# Editing a minibinder against a Guinea worm protein-disulfide reductase

The target is a protein-disulfide reductase from the Guinea worm, *Dracunculus medinensis*, or possibly one domain of it.

Target sequence: LLYFSSGWCGYCKLFTPKLKKWYEEAGKKEGIEIIWISRDRAAEDQVEYYEKSLPNVPYIPFGDNHIQELLTKYKVKTIPAAMLVNNEGEVVEMDARNKIEVNDMKNTFVYECIFV

Starting binder, 70 residues: SAAAYEGTPRYRTAVRVVQQRLRPGARAGEAAWPDERLTRRLMAILRVFGFSRSDAREIAEEVLREFRNQ

Backbone model:
């Protein structure tokens, strides 16, 4: 699952706690890995938001060209954005944000992408 | 082969990202998982960077081997 957000974004501040709760209570058990792609504007801001709000998930280092590459590849126009991709790199859920928000802690995503 | 990618920015960034799963500390408790489970989690990250399934496994296993040898 690719999660695009930043600490300056008001909607991200509302969604990130829900993502963290879902990941810790359901997403890990479903075998889903999260990669955080920060839109923060300084390395210090990225670290601050991560430490304050994000679950313990990997993220792309500040300033890395792959941040923009992923934004472009997955056509991210607004944040927060959450997209589930399979093991082939294909998007299998464009609006994972909505599914996470309405989740009752059962299996949220039942896809072959869990099996590698 | 994973060797074909060594030295590329994609390889270096991908390795830096997967190594975050292996960092010691309270927040990094997943480093104690069985090797196969860790390998699958690292592969999921590597596949985002566009590595094939076989290349992603090779890279993940190499990163995990180097981590275990520390």
């Amino acid at each position: 699952l690719l999660y695009f957000s930043s600490g300056w974004c008001g909607y991200c501040k509302l969604f990130t706690p829900k993502l963290k709760k879902w990941y810790e209570e359901a997403g890990k058990k479903e075998g889903i890995e999260i990669i955080w792609i920060s839109r923060d504007r300084a390395a210090e801001d990225q670290v601050e938001y991560y430490e304050k709000s994000l679950p313990n998930v990997p993220y792309i280092p500040f300033g890395d060209n792959h941040i923009q590459e992923l934004l472009t590849k997955y056509k991210v126009k607004t944040i927060p954005a959450a997209m589930l991709v399979n093991n082939e790199g294909e998007v299998v859920e464009m609006d994972a944000r909505n599914k996470i928000e309405v989740n009752d802690m059962k299996n949220t995503f039942v896809y072959e992408c869990i099996f590698v | 082969s994973a060797a074909a990618y060594e030295g590329t920015p994609r390889y270096r960034t991908a390795v830096r990202v997967v190594q975050q799963r292996l960092r010691p500390g309270a927040r990094a408790g997943e480093a104690a998982w069985p090797d196969e489970r860790l390998t699958r989690r690292l592969m999921a990250i590597l596949r985002v960077f566009g590595f094939s399934r076989s290349d992603a496994r090779e890279i993940a296993e190499e990163v995990l081997r180097e981590f275990r040898n520390q």

The site includes a hydrophobic patch of target L2, I35, P58, I60 and L70, along with polar target residues such as E33, N56, D64, H66 and N87. The binder meets it mainly through its first two helices. Binding has not been measured; all structures and outcomes here are computed predictions.

Each trial edits the best design so far, called the reference, which is initially the starting binder. Residues belong to the binder unless labelled as the target's.

## 1. Q20H+E30S

Q20, in helix 1, lies against target P58 and Y59 and hydrogen-bonds to the latter's backbone. Loop residue E30 has no stable contact. Relative to the reference, Q20H+E30S makes the predicted interaction weaker, and it is discarded.

H20 keeps the packing but loses the hydrogen bond, and the binder shifts, releasing target Y23. Glutamine's flexible amide may reach the target backbone more readily than a histidine ring.

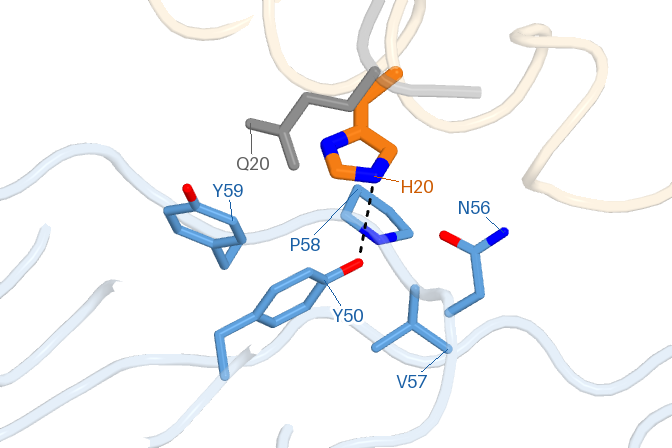
Q20H beside target Y50, N56, P58 and Y59, with the old side chain gray, the new one orange and target residues blue. These views use one predicted model apiece and draw its polar contacts as dashes; the discussion ignores those that don't recur across predictions.

## 2. E30K+M43N

E30 has no regular partner, while M43, in helix 2, rests on target V116. The model's output for E30K+M43N is essentially unaltered binding, so the reference stays.

Neither new residue holds a contact with the target, suggesting that the methionine's packing contributes little.

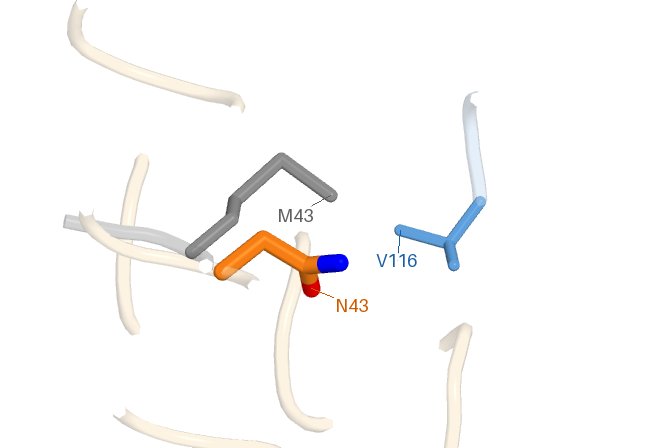
M43N with target V116.

## 3. E30A+R41Q

This pair changes the unengaged E30 and helix 2's R41, which hydrogen-bonds to target Y23 and forms a salt bridge with target E33. According to the prediction, E30A+R41Q binds much like the reference, which is retained.

The binder shifts, and Q41 hydrogen-bonds to target E33 and the backbone of target G31. R27 now forms a salt bridge with target E33, possibly standing in for the lost arginine.

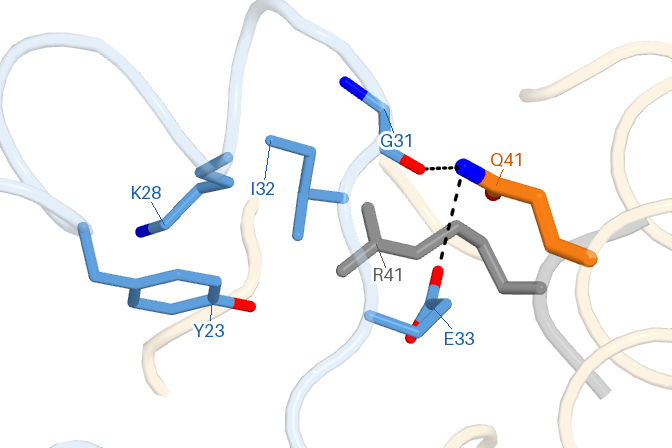
R41Q with target Y23, K28, G31 and E33.

## 4. R40P+M43W

In helix 2, R40 grazes target V116 and M43 sits against it. Modelled with the target, the R40P+M43W variant seems no different as a binder and is not kept.

Both new residues only brush target N87. Proline often disturbs helices and tryptophan is bulky, so this tolerance suggests that these positions are peripheral.

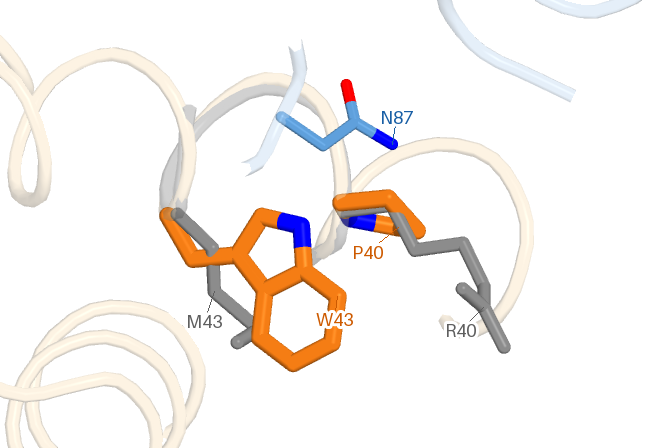
R40P+M43W near target N87, with the old binder superimposed on the new pose.

## 5. R21H+A44R

R21, in helix 1, pairs with the charge of target E33, leans on target P58, and hydrogen-bonds to target Y23 and the target N56 backbone. A44, in helix 2, has no lasting contact. The R21H+A44R variant is predicted to bind far worse and is dropped.

The model cannot place it reliably, so there are no new contacts to interpret. Histidine may lack the reach and charge needed at 21, or arginine may crowd position 44.

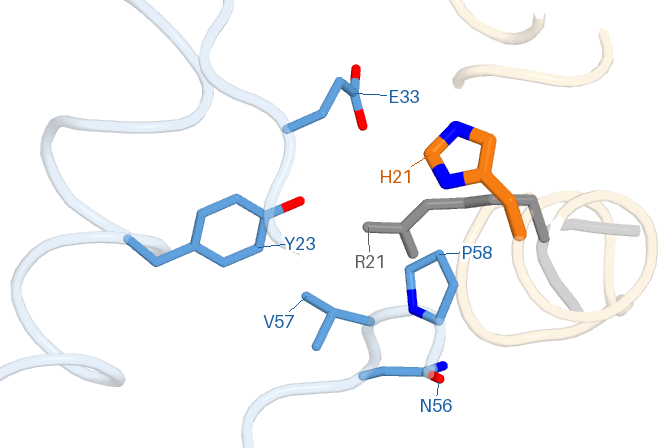
R21H with target Y23, E33, N56 and P58.

## 6. Q20T+F49D

Q20 engages target P58 and Y59, while F49, in helix 2, sets its ring against target I60 and H66. Relative to the reference, Q20T+F49D makes the computed interaction far weaker, and it is rejected.

No dependable binding arrangement emerges. Placing a carboxylate against a hydrophobic surface is probably costly, although threonine may also be too short to reach the target backbone.

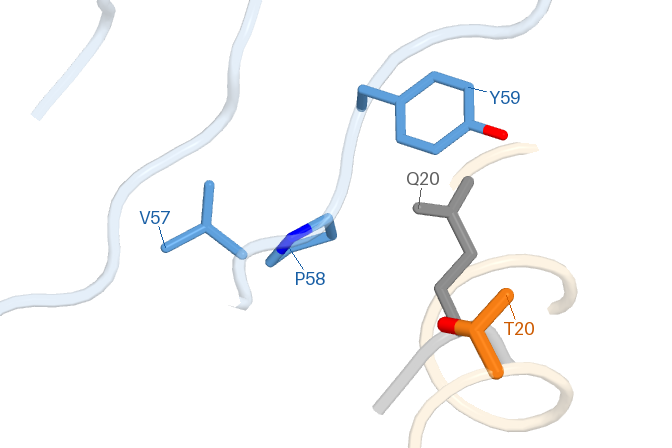
Q20T near target V57, P58 and Y59, with the variant superimposed on the earlier pose.

## 7. R27L+R47F

R27, in helix 1, skims target N56. R47, in helix 2, hydrogen-bonds to the target N87 backbone and forms a salt bridge with target E88. For R27L+R47F, the model predicts improved binding, and this becomes the reference.

F47 lies against target N87, while L27 has no consistent partner. R21 gains packing with target E33, and the A26 backbone bonds to target K28, though the hydrogen bonds to target Y23 and N56 disappear. Exposed salt bridges compete with water, so an aromatic face may serve better at 47, but either edit could be responsible.

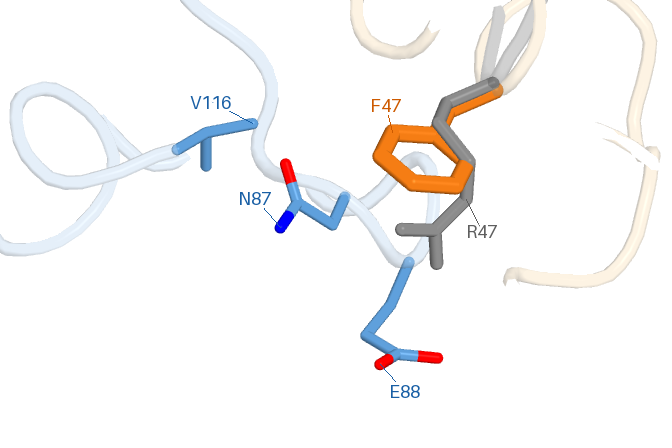
R47F with target N87, E88 and V116.

## 8. P24G+A32D+R37S

P24 in helix 1, A32 in the loop and R37 in helix 2 all lack stable target contacts. According to the prediction, P24G+A32D+R37S binds better than the reference, and all three edits are carried forward.

The G24 backbone hydrogen-bonds to target N56, while the A26 bond is lost. D32 and S37 remain unengaged. Unlike proline, glycine has a backbone NH and leaves room for a close approach. That may explain the gain, although P24G is not tested alone.

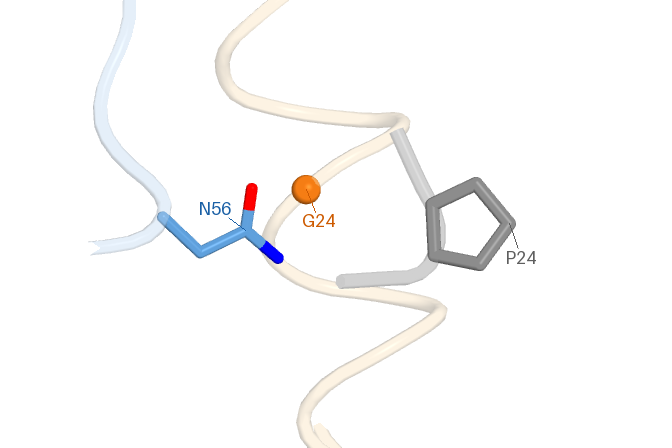
P24G near target N56, with the old binder superimposed on the new pose.

## 9. R41G+F47L

R41 now hydrogen-bonds to the target K28 backbone, lies along target G31 and E33, and retains its salt bridge. F47 touches target N87. Modelled in the complex, R41G+F47L appears to be a far weaker binder, so the reference stands.

L47 still meets target N87, but G41 hardly reaches target E33. Losing the arginine's interactions is the likelier cause, and glycine may also loosen helix 2.

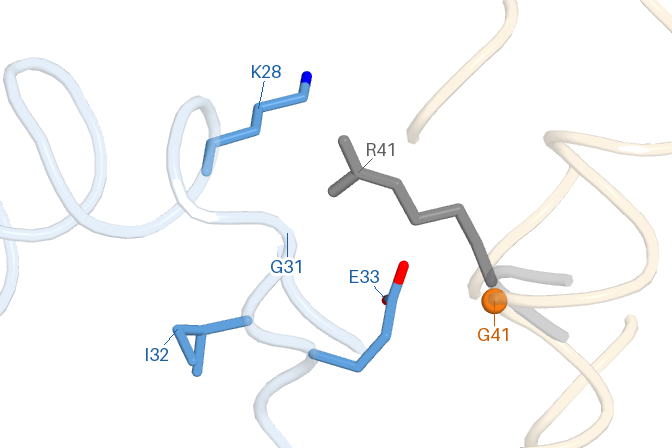
R41G with target K28, G31, I32 and E33.

## 10. R41Q+A44V

R41 spans target K28, G31 and E33, and A44, a helical turn away, now also touches target E33. The R41Q+A44V variant is expected to bind far worse and is set aside.

Both new side chains contact target E33, but the salt bridge and backbone hydrogen bond at 41 are gone, and F49 leaves target I60. R41Q is tolerated in trial 3, where R27 can pair with target E33; L27 offers no such backup. Alternatively, valine may be too bulky at 44. An edit's effect can depend on the surrounding sequence.

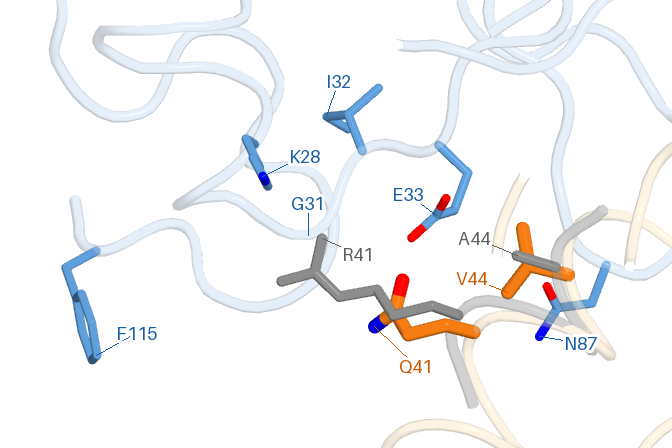
R41Q+A44V with target K28, G31, E33, N87 and F115.

## 11. G24L+F49L

G24 bonds through its backbone to target N56, and F49 rests on target I60 and H66. Relative to the reference, G24L+F49L makes the predicted interaction much weaker, and neither edit is kept.

L24 trades the hydrogen bond for packing along target N56, V57 and P58. L49 touches target H66 and bonds to it through its backbone, but misses target I60. E30 loses a salt bridge to target K28, and R41 loses its bond to that residue. Added bulk at 24, reduced reach at 49, or both may unseat the binder.

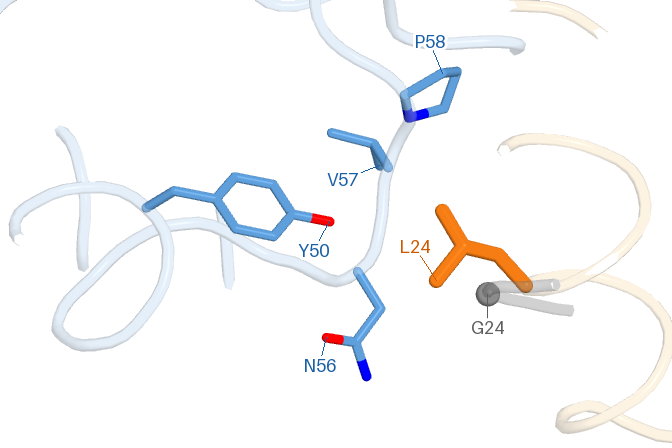
G24L with target Y50, N56, V57 and P58.

## 12. W33Q+R53A

Loop residue W33 leans on target K28, and R53, in helix 3, lightly touches target N87. The model's output for W33Q+R53A is impaired binding, leaving the reference unchanged.

Neither replacement engages the target. R41 also loses its bond to target K28, and F49 parts from target I60. The tryptophan may help steady the loop against the target, though a contribution from R53 cannot be excluded.

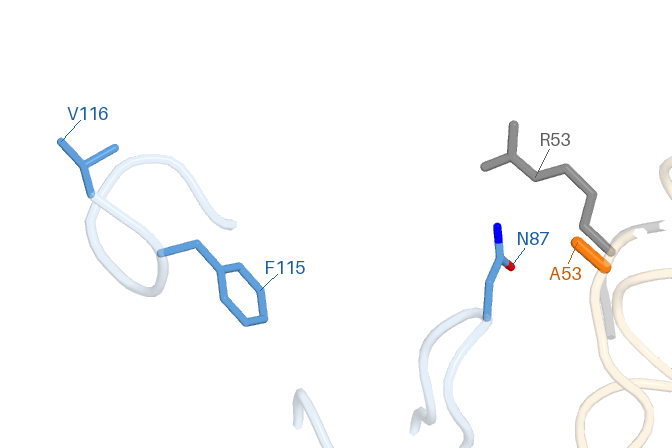
R53A with target N87, F115 and V116.

## 13. T13S+R40F

T13, in helix 1, sits against target D64 and H66 and hydrogen-bonds to the former. R40 currently has no firm contact. According to the prediction, T13S+R40F binds worse than the reference and is discarded.

S13 hydrogen-bonds to both target residues but loses the packing. F40 finds no partner, and R41's bond to target K28 disappears. Threonine's methyl group may be worth more here than additional hydrogen bonding, although R40F could share the blame.

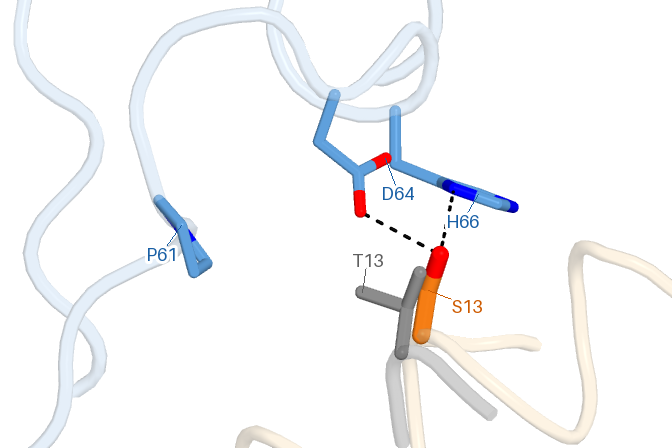
T13S with target P61, D64 and H66.

## 14. A28E+F49H

A28, in helix 1, just reaches target K28, while F49 covers target I60 and H66. The modelled A28E+F49H variant seems a far weaker binder and is not adopted.

Its placement on the target is uncertain. Histidine is aromatic but more polar than phenylalanine, which may suit this patch poorly. Aspartate, leucine and histidine at 49 all accompany large predicted losses, implicating the position even though each comes with another edit.

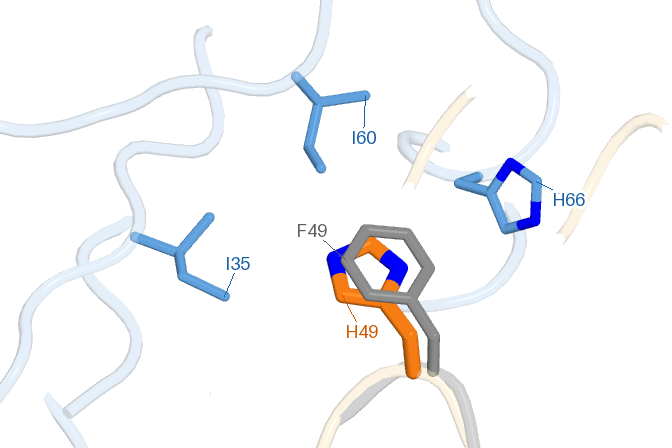
F49H near target I35, I60 and H66, with the variant superimposed on the earlier pose.

## 15. P9G+R10Y+R53E

P9 and R10, early in helix 1, graze target H66, and R53 grazes target N87. The P9G+R10Y+R53E variant is predicted to bind worse, so the reference remains.

Y10 settles against target H66, G9 stays marginal and E53 has no stable contact. These contacts do not explain the loss, though trial 12 also removes R53 and also fares worse.

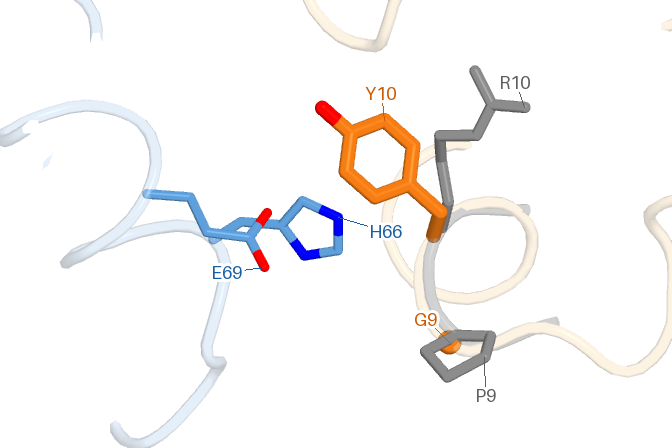
P9G+R10Y with target H66 and E69.

## 16. R16E+L46A

R16, in helix 1, rests on target P61, while L46, in helix 2, makes no sustained target contact. Relative to the reference, R16E+L46A makes the predicted interaction stronger, and both edits are kept.

E16 still meets target P61, A46 stays unengaged, and V17 gains contact with target I35. A smaller residue at 46 might let the helices settle differently, or the charge reversal might ease repulsion in arginine-rich helix 1. The contacts do not decide between these explanations.

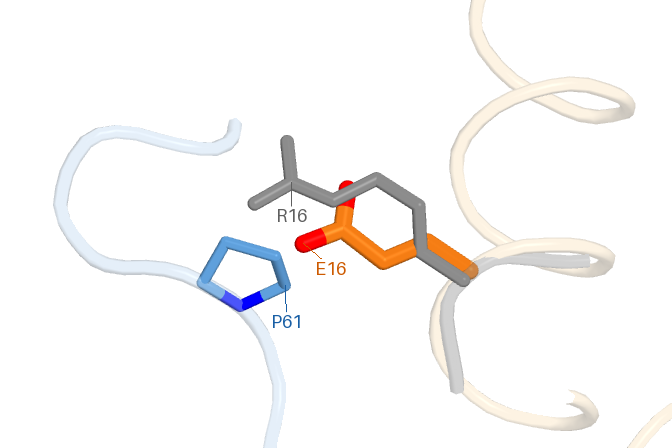
R16E with target P61.

## The final design

The best design is that of trial 16, carrying R16E+P24G+R27L+A32D+R37S+L46A+R47F. It is predicted to bind far better than the start, with a confidently modelled interface.

Final sequence: SAAAYEGTPRYRTAVEVVQQRLRGGALAGEADWPDESLTRRLMAIAFVFGFSRSDAREIAEEVLREFRNQ

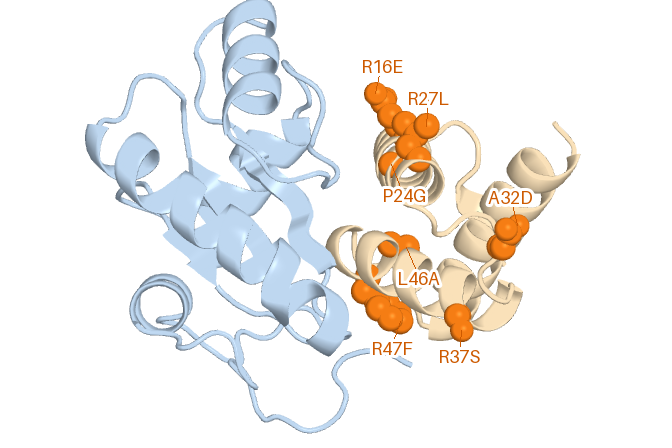
The whole final complex, with the target pale blue, the binder pale orange and side chains that differ from the start as orange spheres.

## What this target wants

The predictions favor a hydrophobic center: V17, I45 and V48 around target I35, with V48 also reaching target L2 and L70, and phenylalanine at 49 against target I60 and H66. Positions 17, 45 and 48 are never edited, so their case rests on contacts alone.

Around that center, they favor long, positive side chains at 21 and 41 for target E33, glutamine at 20 for the target Y59 backbone, and threonine at 13 for target D64 and H66. Glycine at 24 near target N56, phenylalanine at 47 on target N87, and glutamate at 16 with alanine at 46 all belong to favorable combinations, without individual proof. Position 43 appears permissive.

The predictions argue against smaller or more polar residues at 49, added bulk at 24 or 44, removing W33 and R53 together, and giving up either arginine at target E33 without another positive charge to take its place.